User: This site on the high-potential iron-sulfur protein from Burkholderiales is mostly loops, with a short helical stretch, and it mixes greasy side chains with polar ones. How does an antibody Fv cover the first kind while accommodating the second?

The target is: MEHSKISRRQLLIAPAALASSSLALAQNGPARVEEDSEQAQALGYRHDTLKVDAKKYPKHQAAQHCANCTFWQGKPNEPWAGCAMFGRKQIANAGWCQVWAKLPA

The starting Fv is: VH: QVQLVQSGAEVKKPGASVKVSCKASGYTGNDFLMNWMRQAPGQGLEWMGWILELVGFPTYADKFQGRVTFTLDTSISTAYMELSRLRSDDTAVYYCARFALKPEDLDKAKWGQGTLVTVSS VL: DVVMTQSPLSLPVTLGQPASISCRSSQSVQGYKGLNLLHWYLQKPGQSPQLLIYLASNRAWGVPDRFSGSGSGTDFTLKISRVEAEDVGVYYCMQDFWPQRTFGQGTKLEIK

Reply: We can compare variants with the reference, meaning the best design so far. All structures and binding outcomes here are computed, and none is measured. H: and L: mark the binder's heavy and light chains, and unprefixed residues belong to the target. Numbering runs sequentially along each chain.

User: Is L:F97N bad news for binding?

Reply: Yes, predicted binding falls. In CDR-L3, L:F97 rests against Q73 and makes a backbone hydrogen bond to it. Asparagine offers less nonpolar surface, which may matter, but the variant cannot be placed reliably, so its contacts are unknown. Phenylalanine stays.

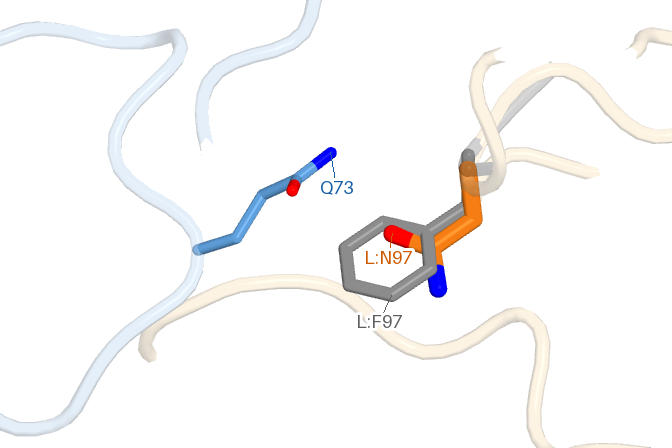
L:F97N is overlaid on the reference pose near Q73, with the old side chain gray, the new orange and the target's residues blue. In every panel, a dashed line is a polar contact in that particular model; a bond that most other predictions lack is treated as absent in the text.

User: What verdict would you give H:L52N?

Reply: Unfavourable; modelled binding goes down. H:L52 in CDR-H2 makes a hydrophobic contact with V99. A polar amide probably suits that neighbour poorly, though this variant's pose is also too uncertain to interpret. Leucine stays.

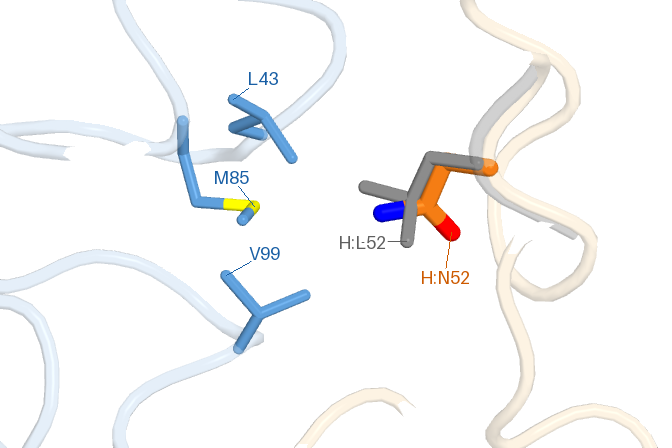
H:L52N is overlaid on the reference pose beside L43, M85 and V99.

User: Does H:V55T make this a weaker binder?

Reply: Not weaker, just about equivalent in the prediction. The CDR-H2 valine sits against A42, whereas threonine only grazes A42, L43 and Q98, and H:L101 loses its contact with M85. Threonine's similar shape may explain the tolerance. The reference is unchanged.

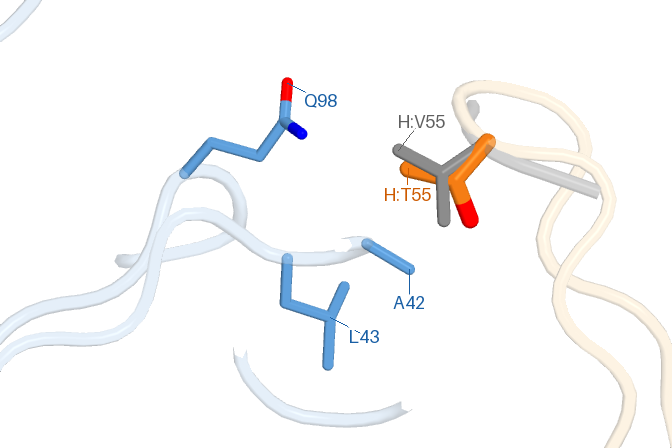
H:V55T is shown with A42, L43 and Q98.

User: Is L:Y32L bad news?

Reply: No, it's very good news: predicted binding rises greatly, and this variant becomes the reference. The CDR-L1 tyrosine lies along G74, K75 and P76. Leucine keeps P76 and reaches N68, W72 and L103, while L:W98 gains contact with Q73. A compact, branched hydrocarbon seems to fit among these loop residues better than a flat ring.

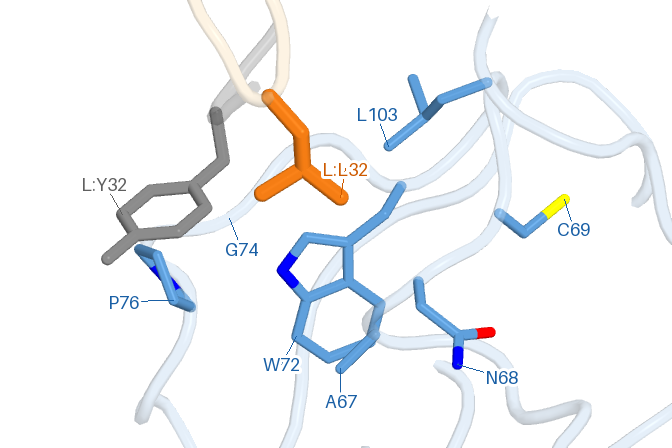
L:Y32L is shown among N68, W72, P76 and L103, with the old binder overlaid on the new pose.

User: What is your verdict on L:L32G?

Reply: Strongly unfavourable; computed binding drops sharply. Glycine gives up all of leucine's packing and merely brushes G74. Removing the side chain presumably leaves W72 and L103 less covered and may loosen the binder's loop. Leucine stays.

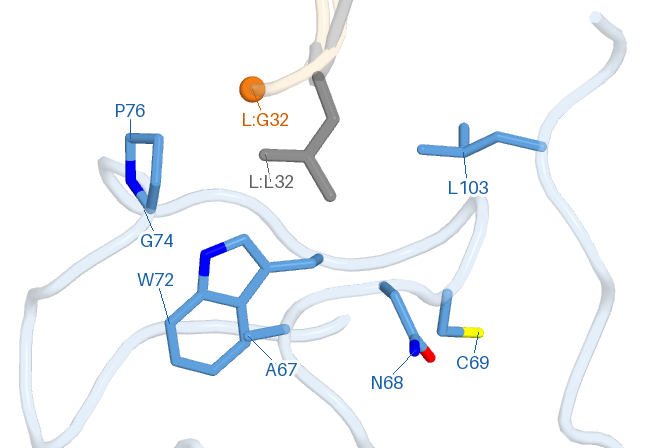
L:L32G is shown with N68, W72, G74, P76 and L103.

User: Does H:L101T weaken binding?

Reply: No, it is predicted to be about level. In CDR-H3, leucine touches F71, M85 and V99, while the smaller threonine keeps only F71. The contacts don't explain why that loss costs so little. The edit is not carried forward.

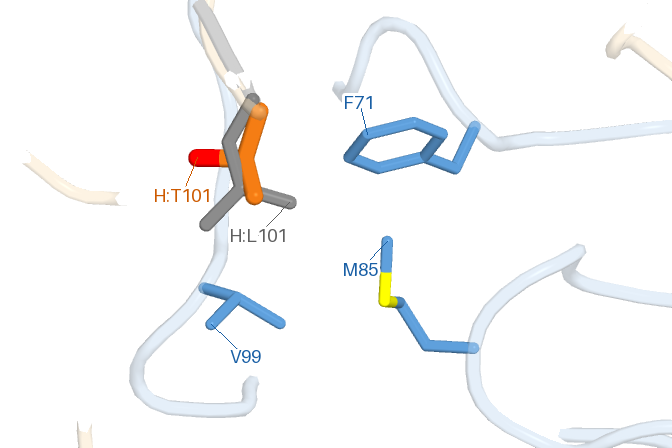
H:L101T is shown with F71, M85 and V99.

User: Would L:L32F be bad news?

Reply: Yes, predicted binding is far worse, so leucine remains. Phenylalanine retains P76 but loses N68, W72 and L103, and a new contact between L:P99 and Q73 does not compensate. Because phenylalanine is also hydrophobic, shape is the likely problem, as with tyrosine.

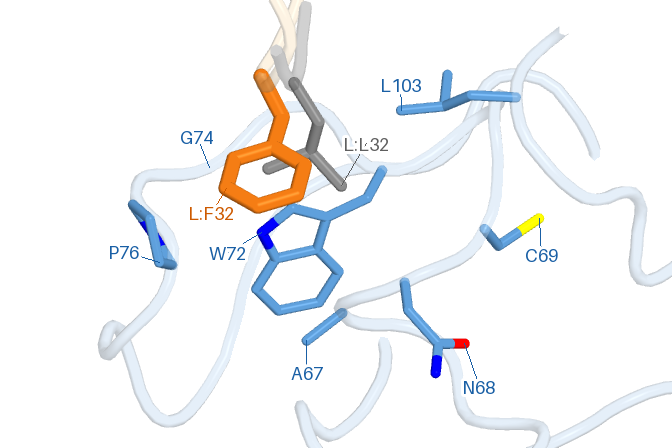
L:L32F is shown with N68, W72, P76 and L103.

User: How would you judge H:D31E?

Reply: Neutral; modelled binding is flat. This CDR-H1 aspartate has no consistent partner on the target. Glutamate carries the same charge a little farther out and just reaches K59, apparently too lightly to matter. The reference stands.

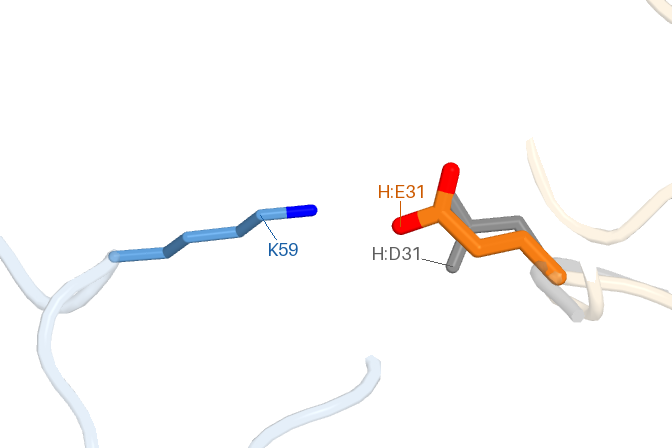
H:D31E is shown near K59.

User: Does L:P99F make the binder weaker?

Reply: Not weaker; it is predicted to be stronger, in fact, and becomes the reference. Proline in CDR-L3 contacts G87, and phenylalanine extends that contact to R88. The ring plausibly covers the backbone that glycine leaves exposed, along with part of the arginine, although removing proline could also relax the loop.

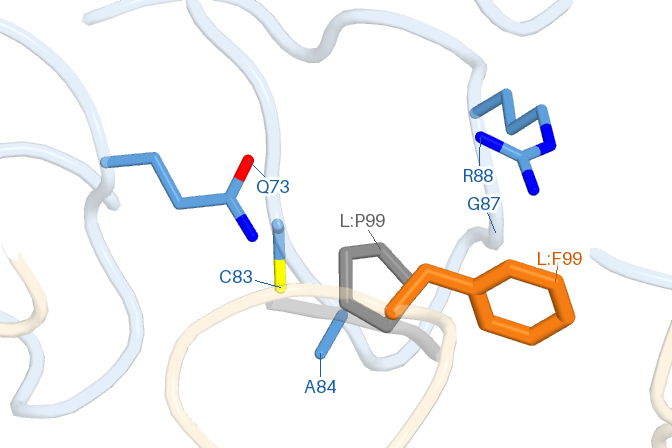
L:P99F is shown with A84, G87 and R88.

User: Is H:F57Y bad news for binding?

Reply: No, neither good nor bad in the prediction. Both rings lie against the helical residues E38, Q39 and A42, and tyrosine adds L43. There seems to be room for a hydroxyl at this CDR-H2 position but little reward, so phenylalanine stays.

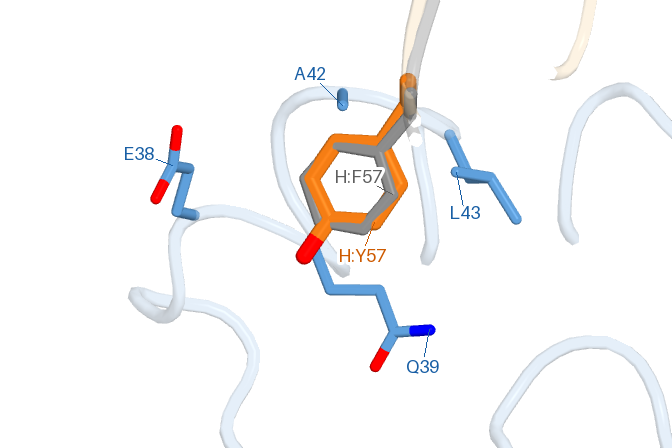
H:F57Y is shown with E38, Q39, A42 and L43.

User: What verdict does L:K33H get?

Reply: Very unfavourable; expected binding falls steeply. Histidine keeps the CDR-L1 lysine's contact with L103 and adds T70, but H:P103 loses T70 and L:L32 loses P76. The stiffer ring may disturb neighbours that a flexible lysine accommodates. Lysine is retained.

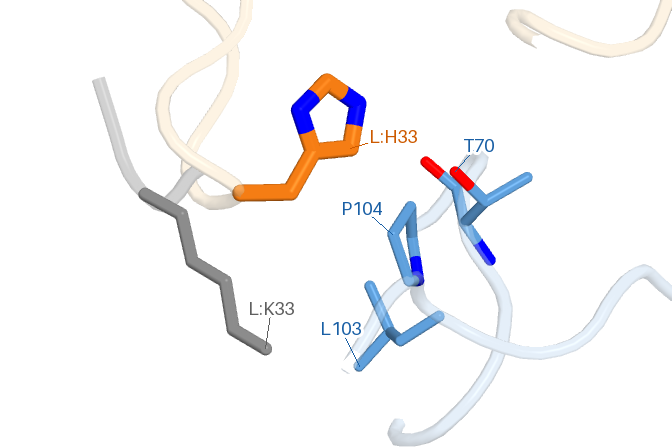
L:K33H is shown with T70, L103 and P104, with the old binder overlaid on the new pose.

User: Is the binder weaker with L:L32S?

Reply: Yes, it is predicted to be weaker. Serine only skims A67, C69 and W72, where leucine nestles among N68, W72, P76 and L103. It is probably too small and polar to fill that space, and the reference keeps leucine.

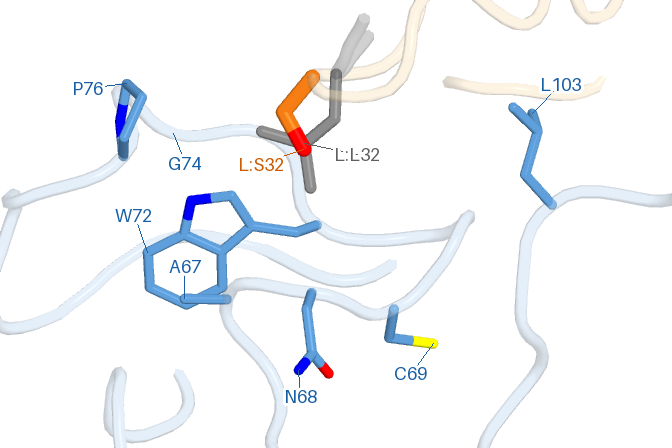
L:L32S is shown with A67, N68, C69, W72, P76 and L103.

User: Is L:L37R bad news?

Reply: No, it's good news: computed binding improves, and the edit joins the reference. Leucine at this CDR-L1 position hardly reaches T70. Arginine hydrogen-bonds to T70 and lies against F71, so its length and polar tip appear to bridge a gap that leucine leaves open.

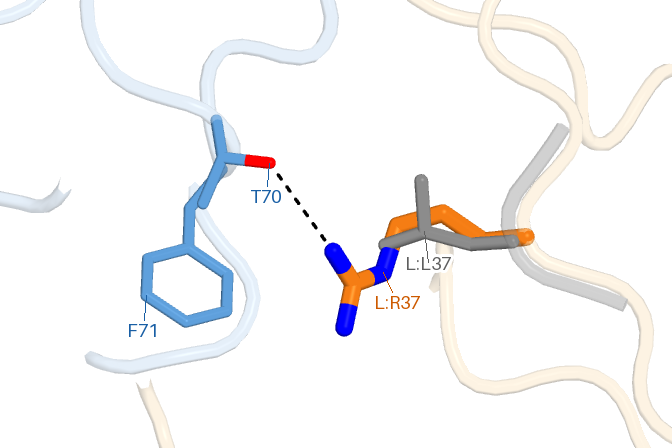
L:L37R is shown with T70 and F71.

User: What verdict would you give L:L32F on this updated reference?

Reply: Unfavourable; predicted binding goes down, though less steeply than before. The ring again holds only P76, giving up N68, W72 and L103. The preference for leucine thus persists alongside L:F99 and L:R37, which suggests a matter of local fit. Leucine stays.

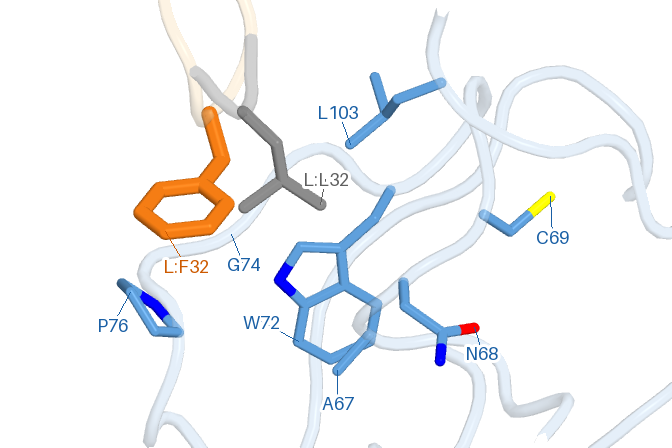
L:L32F is shown beside N68, W72, P76 and L103.

User: Does L:W98L make for a weaker binder?

Reply: Not weaker, just comparable as modelled. Either side chain contacts Q73 from CDR-L3, so the large indole seems dispensable. L:F97 gains W72 and L:F99 gains A84, with no clear net benefit, and tryptophan is kept.

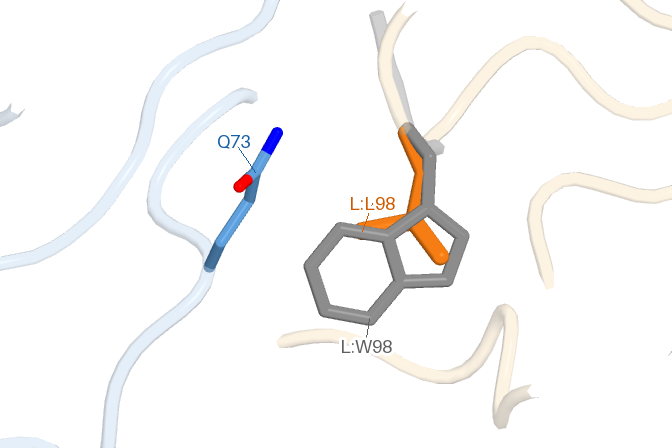
L:W98L is shown with Q73.

User: Is L:L35V bad news?

Reply: No, neither good nor bad for predicted binding. The shorter valine preserves this CDR-L1 contact with P104, which L:L55 now touches too. Either aliphatic side chain appears adequate against the proline ring, and the reference is unchanged.

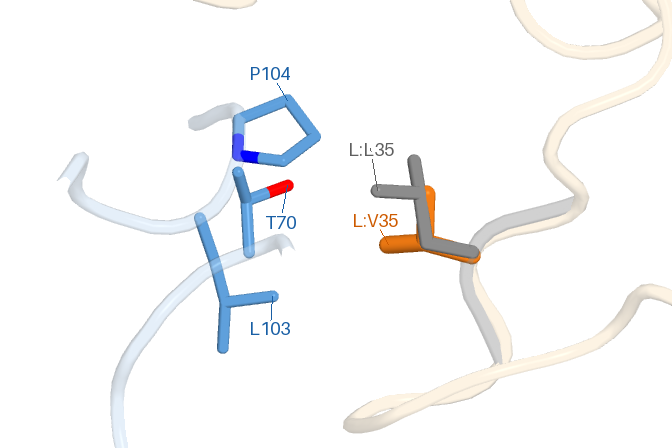
L:L35V is shown with T70, L103 and P104.

User: Which design comes out best overall?

Reply: The one carrying L:Y32L/L:L37R/L:P99F, with the heavy chain unaltered. It is predicted to bind far better than the start, and its interface is modelled with confidence.

Its sequence is: VH: QVQLVQSGAEVKKPGASVKVSCKASGYTGNDFLMNWMRQAPGQGLEWMGWILELVGFPTYADKFQGRVTFTLDTSISTAYMELSRLRSDDTAVYYCARFALKPEDLDKAKWGQGTLVTVSS VL: DVVMTQSPLSLPVTLGQPASISCRSSQSVQGLKGLNRLHWYLQKPGQSPQLLIYLASNRAWGVPDRFSGSGSGTDFTLKISRVEAEDVGVYYCMQDFWFQRTFGQGTKLEIK

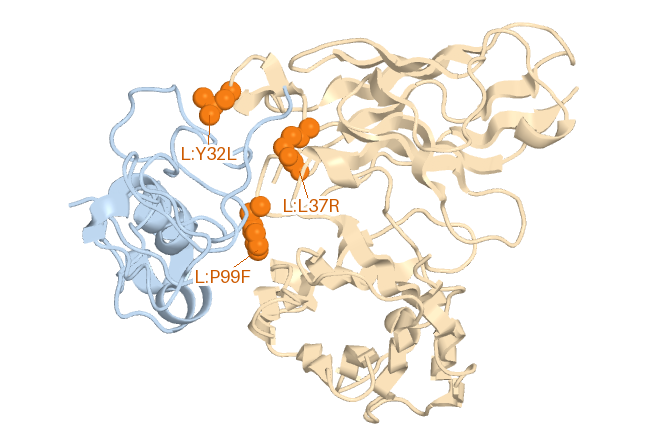
The whole final complex is shown with the target pale blue, the binder pale orange and the side chains that differ from the start as orange spheres.

User: What does this target want from a binder?

Reply: The predictions favour side chains shaped to its loops. Above all, that means the branched, nonpolar L:L32 among N68, W72, P76 and L103. They also favour a long hydrogen-bond donor, L:R37, at T70 and F71, and an aromatic L:F99 over G87 and R88. Worth keeping are the flexible L:K33 beside L103 and, with less structural certainty, the hydrophobic L:F97 at Q73 and H:L52 at V99. The final model also places H:W50 against M85 and has H:D62 and L:D1 forming salt bridges with R88, though no variant tests these.

The edits tried at H:D31, H:V55, H:F57, H:L101, L:L35 and L:W98 make little computed difference, so an added contact alone promises nothing. The predictions argue against aromatic or tiny replacements for L:L32, histidine in place of L:K33, and asparagine in place of L:F97 or H:L52.